The target was a dienelactone hydrolase family protein from Nostoc, with the sequence: MASPNSTGKVGSVGFCLGGKLAYFMAIRTDADANVSYYGVDIDKNLGEATKIQKPLILHLGENDEFVSPTAQASIQQGMKDNPLVTIYRYEGVSHGFNRVGSSAYRQEAAELARDRTLAFLKQHLGSGVKV

The starting binder was a nanobody, numbered here sequentially along its chain: QVQLVESGGGLVQAGDSLRLACAASGIIFRFYAMGWFRQAPGKEREYIARIPSGGSRTYYADSVKGRYTISRDNAKNTAYLQMNSLKPEDTANYYCAASKQQFDSSDASWYDYWGQGTQVTVSS

Computed backbone of the complex, before any changes:
């Protein structure tokens, strides 16, 4: 899974169903940094959470209709002690809060999530690849 | 080496005001929700207030609502707790804390970093 950057490192970023796939990339592949935006069904796949072997961040919206408060609590508890996983939750936002032009878009949360994503990717992929 | 350093505590009389400050270093401050907790002798740590990283909303425990105000200055990497109308029951060691989590920050177990505390003593 090497990329053509100067470090040979690769990352994944996924939204909704792609966010679920980013979670599985952190478990099942050698992708060096993985970012999940409002990933669906992660709570239903926590049996594999102990197998997370690569850095992963999750961005979760407080009011996400597809990722319930109970689901979010399960995700947080299931990954609480894993140093490879960072979970960010966003107050007052719903599913798709990062999609510009949609009714779900929330600029403050989307910009904060983007800043966090960029800092994370720079940390894990950006040795020798700084912009 | 993340540091959270509280200041502004002291001995005051009932009815007085105090302003606590929490200076942060070693983190990207704007990425963190900030909270204040207190602990009186022989009691469990009590949640007091929280301010998310964006600073547009604030949250308070019922015991201090209307009397305390949390704020932050992201340019100075500092959070504040303004405490008005102090009562002897407010006597405690006050801790600031930082969390990556923006919503569930009232539970102490979700805070990643803690200050060493500053003592506030309110005499009657």
């Amino acid at each position: 899974m090497a990329s053509p950057n100067s470090t040979g490192k690769v990352g994944s970023v996924g939204f909704c169903l792609g966010g679920k796939l980013a979670y599985f990339m952190a478990i099942r592949t050698d992708a060096d940094a993985n970012v999940s935006y409002y990933g669906v069904d992660i709570d239903k796949n926590l049996g594999e959470a102990t197998k997370i072997q690569k850095p992963l961040i999750l961005h979760l919206g407080e009011n996400d209709e597809f990722v319930s408060p109970t689901a979010q609590a399960s995700i947080q508890q299931g990954m609480k002690d894993n140093p490879l996983v960072t979970i960010y939750r966003y107050e007052g936002v719903s599913h798709g809060f990062n999609r510009v032009g949609s009714s779900a878009y929330r600029q403050e949360a989307a910009e904060l999530a983007r800043d966090r994503t960029l800092a994370f990717l720079k940390q894990h992929l950006g040795s020798g690849v700084k912009v | 080496q993340v540091q959270l350093v509280e200041s502004g505590g002291g001995l005051v009389q009932a009815g007085d005001s105090l302003r606590l400050a929490c200076a942060a270093s070693g983190i990207i401050f704007r990425f963190y929700a900030m909270g204040w907790f207190r602990q009186a002798p022989g009691k469990e740590r009590e949640y007091i207030a929280r301010i998310p990283s964006g600073g547009s909303r604030t949250y308070y425990a019922d015991s201090v609502k209307g009397r305390y105000t949390i704020s932050r200055d992201n340019a100075k990497n500092t959070a504040y707790l303004q405490m008005n109308s102090l009562k002897p029951e407010d006597t405690a060691n006050y801790y600031c804390a930082a969390s990556k989590q923006q919503f569930d920050s009232s539970d102490a177990s979700w805070y990643d970093y803690w200050g060493q505390g500053t003592q506030v003593t309110v005499s009657s």

All structures and effects on binding were computational predictions, not measurements.

In the first trial, the replacement of Phe31 to Gln in the binder's CDR1 loop had a negative predicted effect. Neither the starting design nor the variant could be placed reliably on the target, so no specific contact explained the result. Exchanging an aromatic ring for a flexible, polar amide may have removed useful hydrophobic surface.

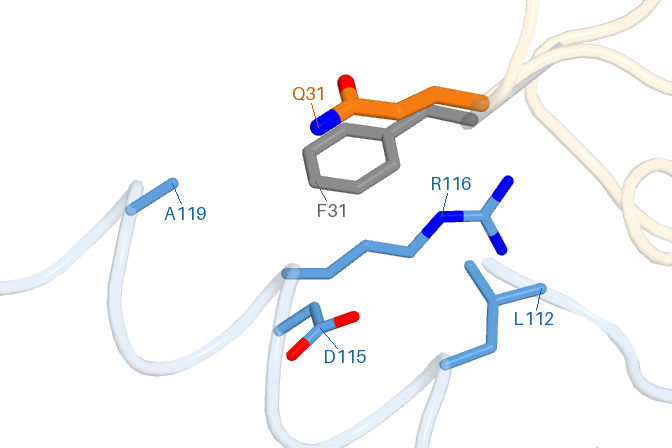
Phe31 to Gln, with the binder's old side chain in gray, its new one in orange, and target residues Leu112, Asp115, Arg116 and Ala119 in blue. Each close-up shows one of several predicted models, with close polar atoms joined by dashes; the text follows the consensus of the predictions, so the two can differ.

With the neighboring CDR1 replacement, Arg30 to Asn, the binder was predicted to bind worse than the starting design. Asparagine lacks both the reach and the positive charge of arginine, but the binding mode was too uncertain to show which loss mattered.

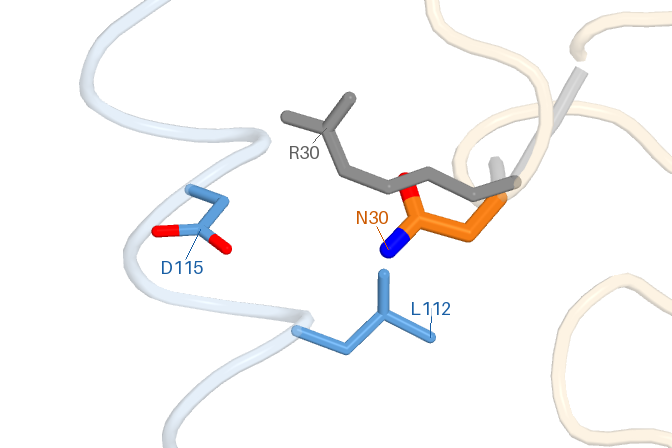
Arg30 to Asn, shown with target residues Leu112 and Asp115.

The third trial changed Asp104 to Gly in CDR3, and the predicted effect was negative. Again there was no dependable model of the complex. Glycine removed a charge and gave the backbone more freedom, which could have made the loop harder to hold in a binding conformation.

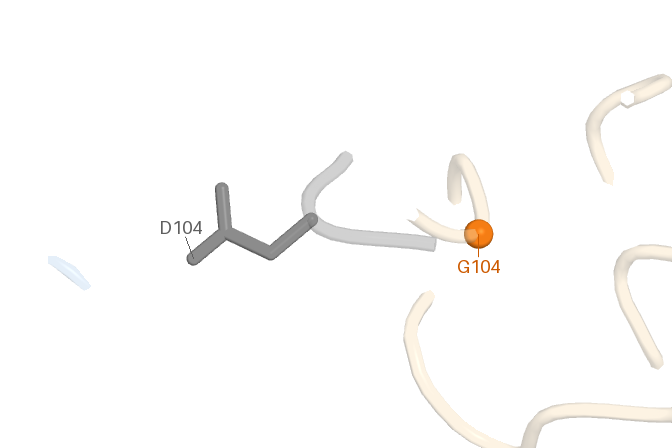
Asp104 to Gly, with the old binder laid onto the new pose and no target residue near enough to draw.

Changing Arg57 to Lys in CDR2 left predicted binding about the same. Both side chains are long and positively charged, which may have made them interchangeable at this stage, although their contacts could not be established. The starting design remained the baseline.

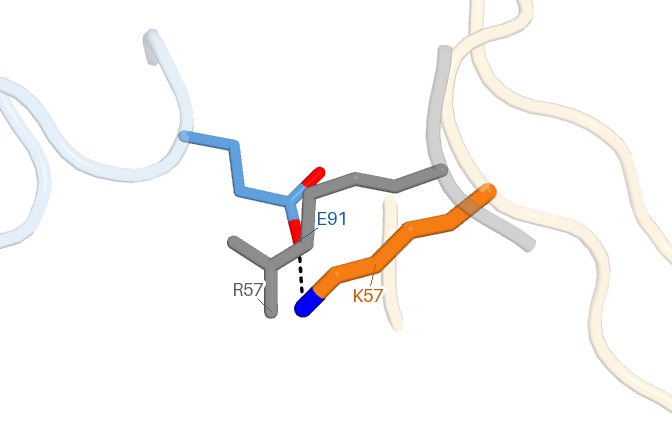
Arg57 to Lys, shown with target residue Glu91.

Ser53 to Met, also in CDR2, gave a variant that was predicted to bind worse. The long, nonpolar side chain may have needed more room than the position offered, though neither design had a well-defined placement against which to check this.

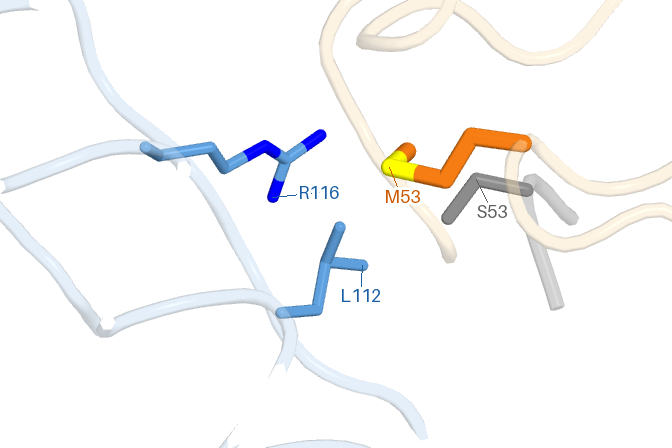
Ser53 to Met, shown with target residues Leu112 and Arg116.

The sixth trial changed Gln101 to Asn in CDR3, and the predicted effect was positive. The binder now took up a credible position on the target, with Asn101 hydrogen bonded to the backbone of Ile87 in a target strand. Asparagine keeps the amide of glutamine on a side chain one carbon shorter, and it plausibly met the strand at a more suitable distance with less flexibility to lose. This design became the baseline, and its contacts gave a reference for subsequent replacements.

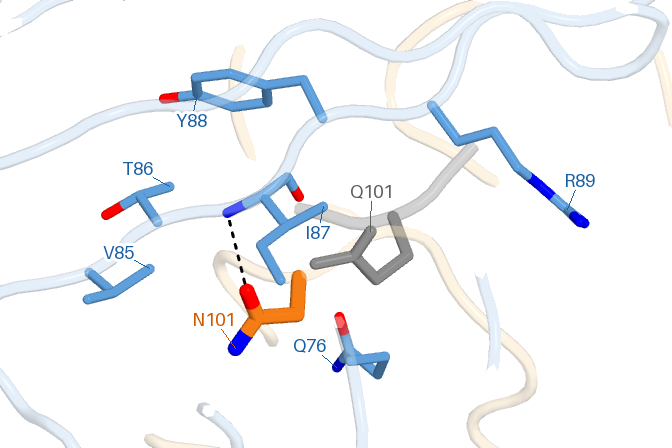
Gln101 to Asn, shown with target residues Gln76 and Val85 through Arg89.

Against this new baseline, Phe103 to Ser in CDR3 was predicted to bind worse. The phenyl ring had rested against the target's helical residues Gln72 and Gln76 and strand residues Ile87 and Arg89, whereas the variant had no clear binding mode. Serine was probably too small and polar to cover this surface between helix and strand.

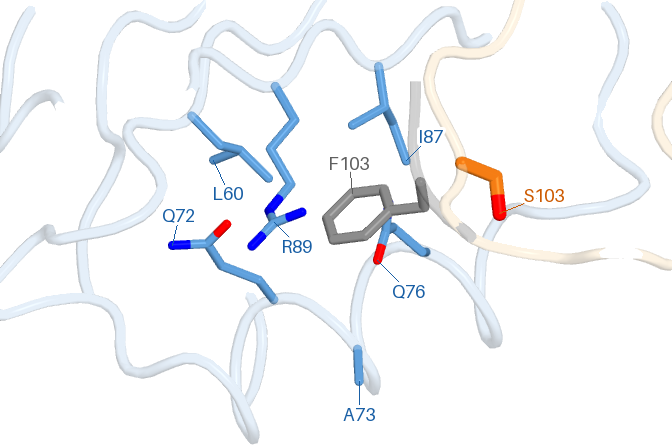
Phe103 to Ser, with target residues including Gln72, Gln76, Ile87 and Arg89.

At the same position, Phe103 to Tyr also had a negative predicted effect. Although the ring was preserved, the placement of the binder became uncertain, and with it the packing that phenylalanine had provided. The added hydroxyl may have lacked space or a polar partner. Taken with the serine result, this suggested a preference for an unsubstituted, nonpolar ring.

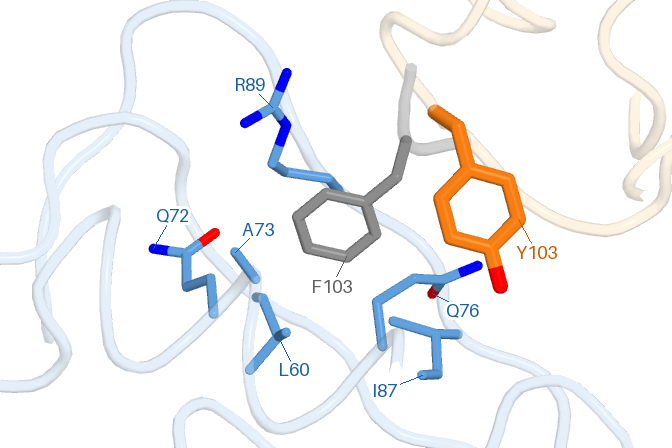
Phe103 to Tyr, with the variant laid onto the earlier design's pose beside target residues including Gln72, Gln76, Ile87 and Arg89.

The ninth trial changed Phe31 to Tyr in CDR1, and the variant was predicted to bind far worse. In the baseline, Phe31 lay against Leu112, Asp115, Arg116 and Ala119 on one face of a target helix. Charged residues can contribute to such a patch, since the carbon portions of their side chains offer nonpolar surface. With tyrosine, no reliable complex emerged. A likely reading was that the patch suited a plain phenyl ring and tolerated polar groups poorly, in keeping with the earlier glutamine result.

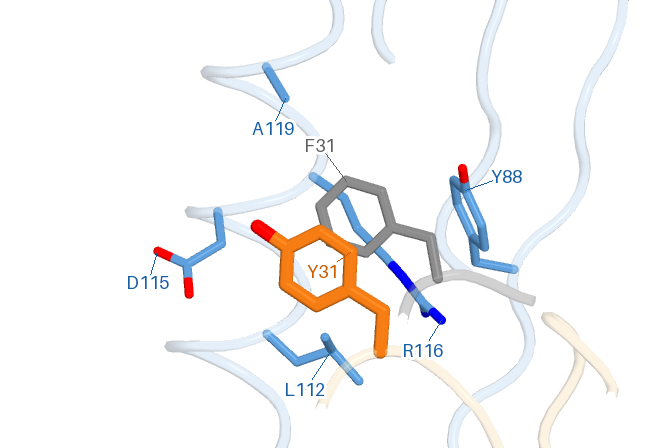
Phe31 to Tyr, shown with target residues Tyr88, Leu112, Asp115, Arg116 and Ala119.

For Arg57 to Pro in CDR2, the predicted effect was strongly negative. Arg57 had engaged acidic loop residues of the target, forming a salt bridge with Glu62 while lying against Glu91 and hydrogen bonding to it through the binder's backbone. The proline variant could not be positioned with confidence. Unlike the lysine tolerated earlier, proline has neither a positive charge nor a backbone amide hydrogen, and it restricts the shape of the loop. Any of these differences could have contributed.

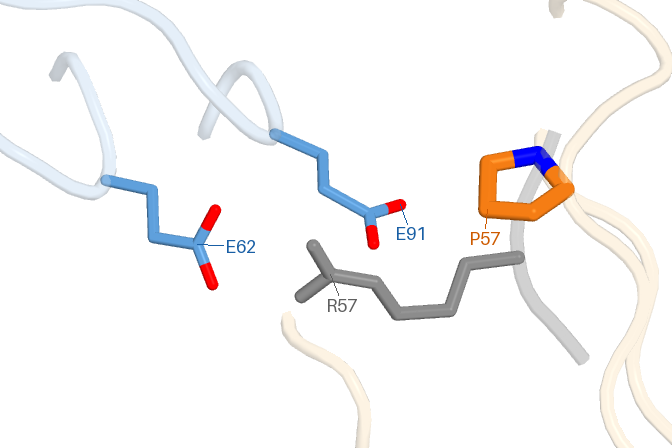
Arg57 to Pro, shown with target residues Glu62 and Glu91.

The next trial changed Ser53 to Asp, which was predicted to bind worse. The binder's serine had been hydrogen bonded to the target's Arg116. Aspartate could in principle have paired with that arginine, but the binding mode instead became uncertain. As with methionine, the side chain may have been too large, and partly burying a charge could have added a further cost.

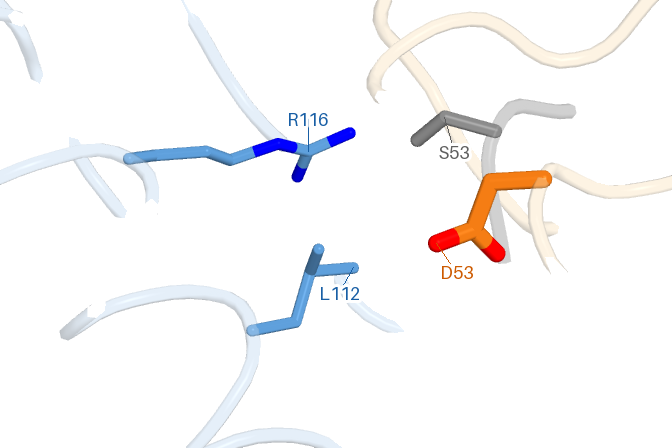
Ser53 to Asp, shown with target residues Leu112 and Arg116.

At the adjacent CDR2 position, Gly54 to Leu was predicted to bind better. Glycine had made no consistent contact, whereas leucine settled against Glu108, Ala109 and Leu112, extending the binder's coverage of the helical surface occupied by Phe31. Elsewhere, the binder's Arg30 gained packing and a salt bridge with the target's Asp115, and its Pro52 came to rest against Glu91. The added hydrophobic surface probably filled unused space and may have helped seat the neighboring residues. Leu54 joined Asn101 in the baseline.

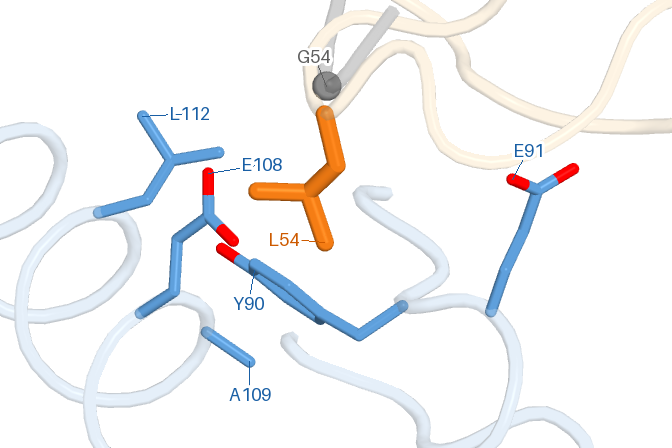
Gly54 to Leu, shown with target residues Tyr90, Glu91, Glu108, Ala109 and Leu112.

Ser53 to Gly, made on this baseline, had a negative predicted effect. The hydrogen bond to the target's Arg116 disappeared, and glycine made no lasting contact in its place. The binder also lost the packing of Arg30 against Asp115 and of Gln102 against Tyr88 and Arg89, although Phe103 gained a backbone hydrogen bond to Gln76. Such scattered changes suggested that removing the side chain altogether had loosened CDR2 and shifted the binder.

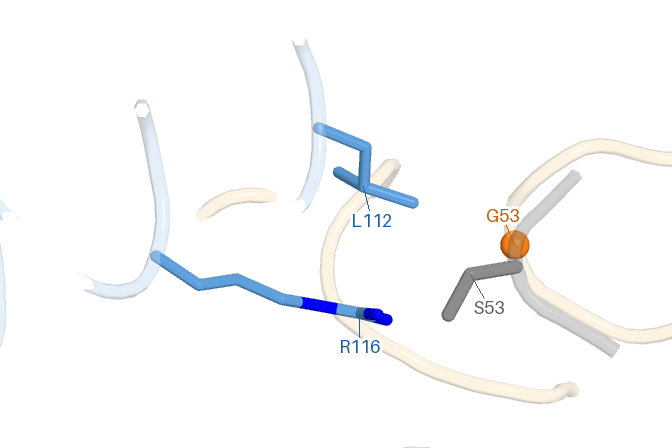
Ser53 to Gly, shown with target residues Leu112 and Arg116.

In the fourteenth trial, Phe31 to Trp, the predicted effect was large and negative. Tryptophan touched the same target residues as phenylalanine and kept the backbone hydrogen bond to Arg116. Only the packing of the binder's Arg30 against Asp115 was lost, so the contacts did not account for the size of the effect. The bulkier ring may have fitted with strain, and together with glutamine and tyrosine it pointed to a site sensitive to both size and polarity.

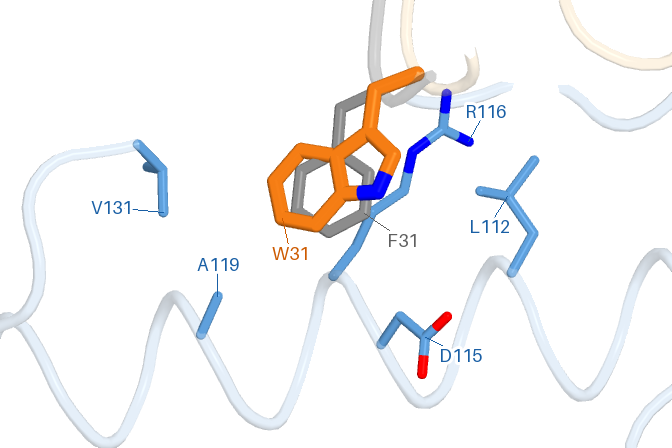
Phe31 to Trp, shown with target residues Leu112, Asp115, Arg116, Ala119 and Val131.

Changing Lys100 to Thr in CDR3 made little difference to predicted binding. Either residue leaned on Thr86 of the target strand, suggesting that this contact did not need the length or charge of lysine. Meanwhile, the binder's Asn101 exchanged its hydrogen bond to the Ile87 backbone for one to Gln76. The replacement was not carried forward.

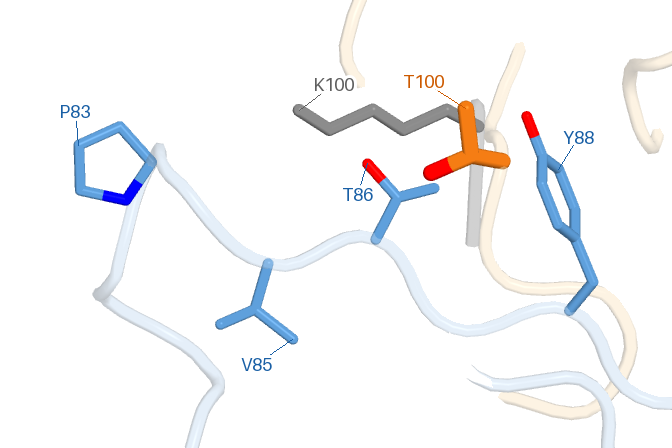
Lys100 to Thr, shown with target residues Pro83, Val85, Thr86 and Tyr88.

With Asp104 to Gln, the binder was predicted to bind about as well as the baseline. Aspartate had only grazed the target's Arg89, and glutamine made similarly faint contact with Gln76, while new packing of the binder's Tyr59 against Glu91 brought no evident benefit. The charge thus appeared dispensable, and the earlier glycine result may have owed more to flexibility. The baseline kept Asp104.

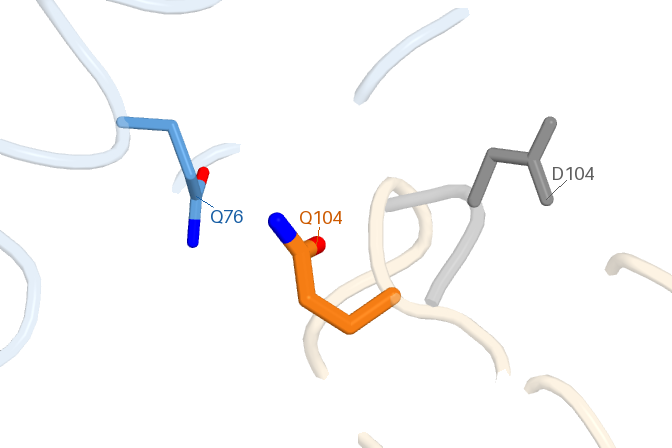
Asp104 to Gln, with the old binder laid onto the new pose near target residue Gln76.

The replacement of Pro52 to Tyr in CDR2 produced a design predicted to bind far worse. Tyrosine still lay against the target's Glu91, and the binder's Arg57 gained a salt bridge to that residue. However, Arg30 no longer packed against the target's Asp115, and the hydrogen bonds from Ser53 to Arg116 and from Asn101 to the Ile87 backbone were lost. With losses spread across the binding loops, it seemed likely that the compact, rigid proline had supported an overall fit that tyrosine disturbed.

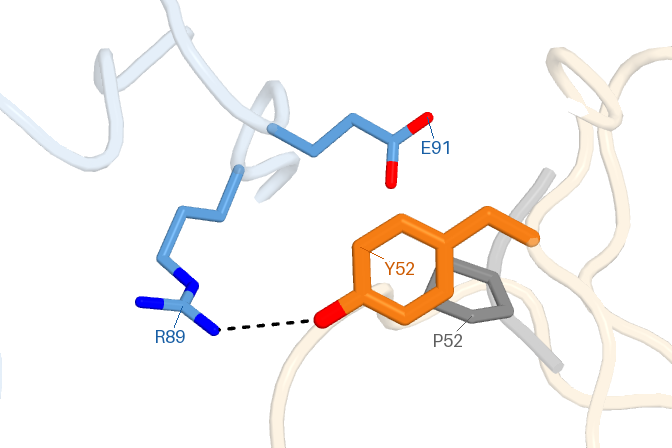
Pro52 to Tyr, shown with target residues Arg89 and Glu91.

The eighteenth trial changed Ser53 to Ala, and the predicted effect was positive. Alanine gave up the hydrogen bond to the target's Arg116 and merely brushed that residue and Leu112, while the binder's Ser56 gained packing and a backbone hydrogen bond with Glu91. The serine hydroxyl was therefore apparently unnecessary. Given the results for methionine, aspartate and glycine, a methyl group may have been enough to steady the loop without crowding the target helix. Ala53 was retained.

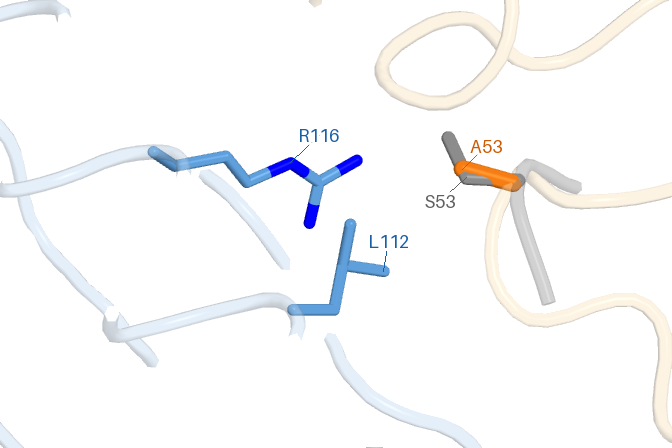
Ser53 to Ala, shown with target residues Leu112 and Arg116.

The best design overall combined Gln101 to Asn, Gly54 to Leu and Ser53 to Ala. It was predicted to bind far better than the starting nanobody, although its interface was modelled with only moderate confidence. Its sequence was: QVQLVESGGGLVQAGDSLRLACAASGIIFRFYAMGWFRQAPGKEREYIARIPALGSRTYYADSVKGRYTISRDNAKNTAYLQMNSLKPEDTANYYCAASKNQFDSSDASWYDYWGQGTQVTVSS

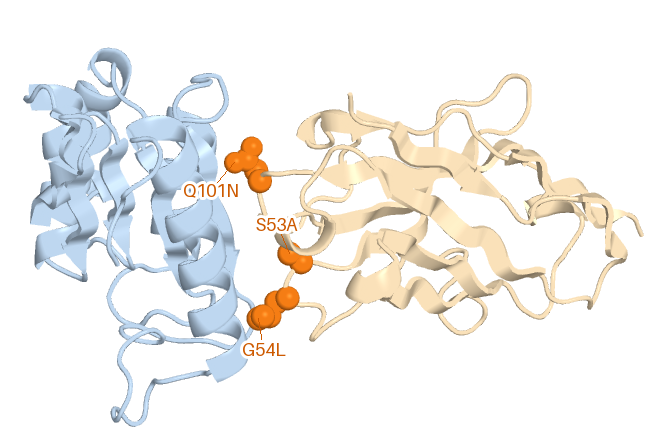
The whole final complex, with the target in pale blue, the binder in pale orange and the side chains that differ from the start as orange spheres.

Overall, the predictions favored a binder that covered the target's helical face from Glu108 to Ala119 with closely fitting hydrophobic side chains. This meant phenylalanine at binder position 31 and leucine at 54, with Arg30 alongside forming a salt bridge to the target's Asp115. In CDR2 they favored proline at 52, a small nonpolar residue at 53 and a basic residue at 57. In the final model this loop gathered around the target's Glu91, with hydrogen bonds from Gly55 and Ser56, while Arg57 paired with Glu62.

Along the target strand from Thr86 to Arg89, the predictions favored a short amide at binder position 101, able to reach the Ile87 backbone, and phenylalanine at 103, although that ring's packing had narrowed to Arg89 in the final model. The binder's Gln102 lay against Tyr88, Arg89 and Arg116, and its Trp110 against Gln76 and Lys80, but neither was varied. Positions 100 and 104 each tolerated an uncharged polar residue, though Asp104 ultimately formed a salt bridge with Arg89. The changes to avoid, on these predictions, were added polarity or bulk at 31 and 103, large or charged side chains at 53, a bulky ring at 52, a short neutral residue at 30, proline at 57, and glycine at 53 or 104.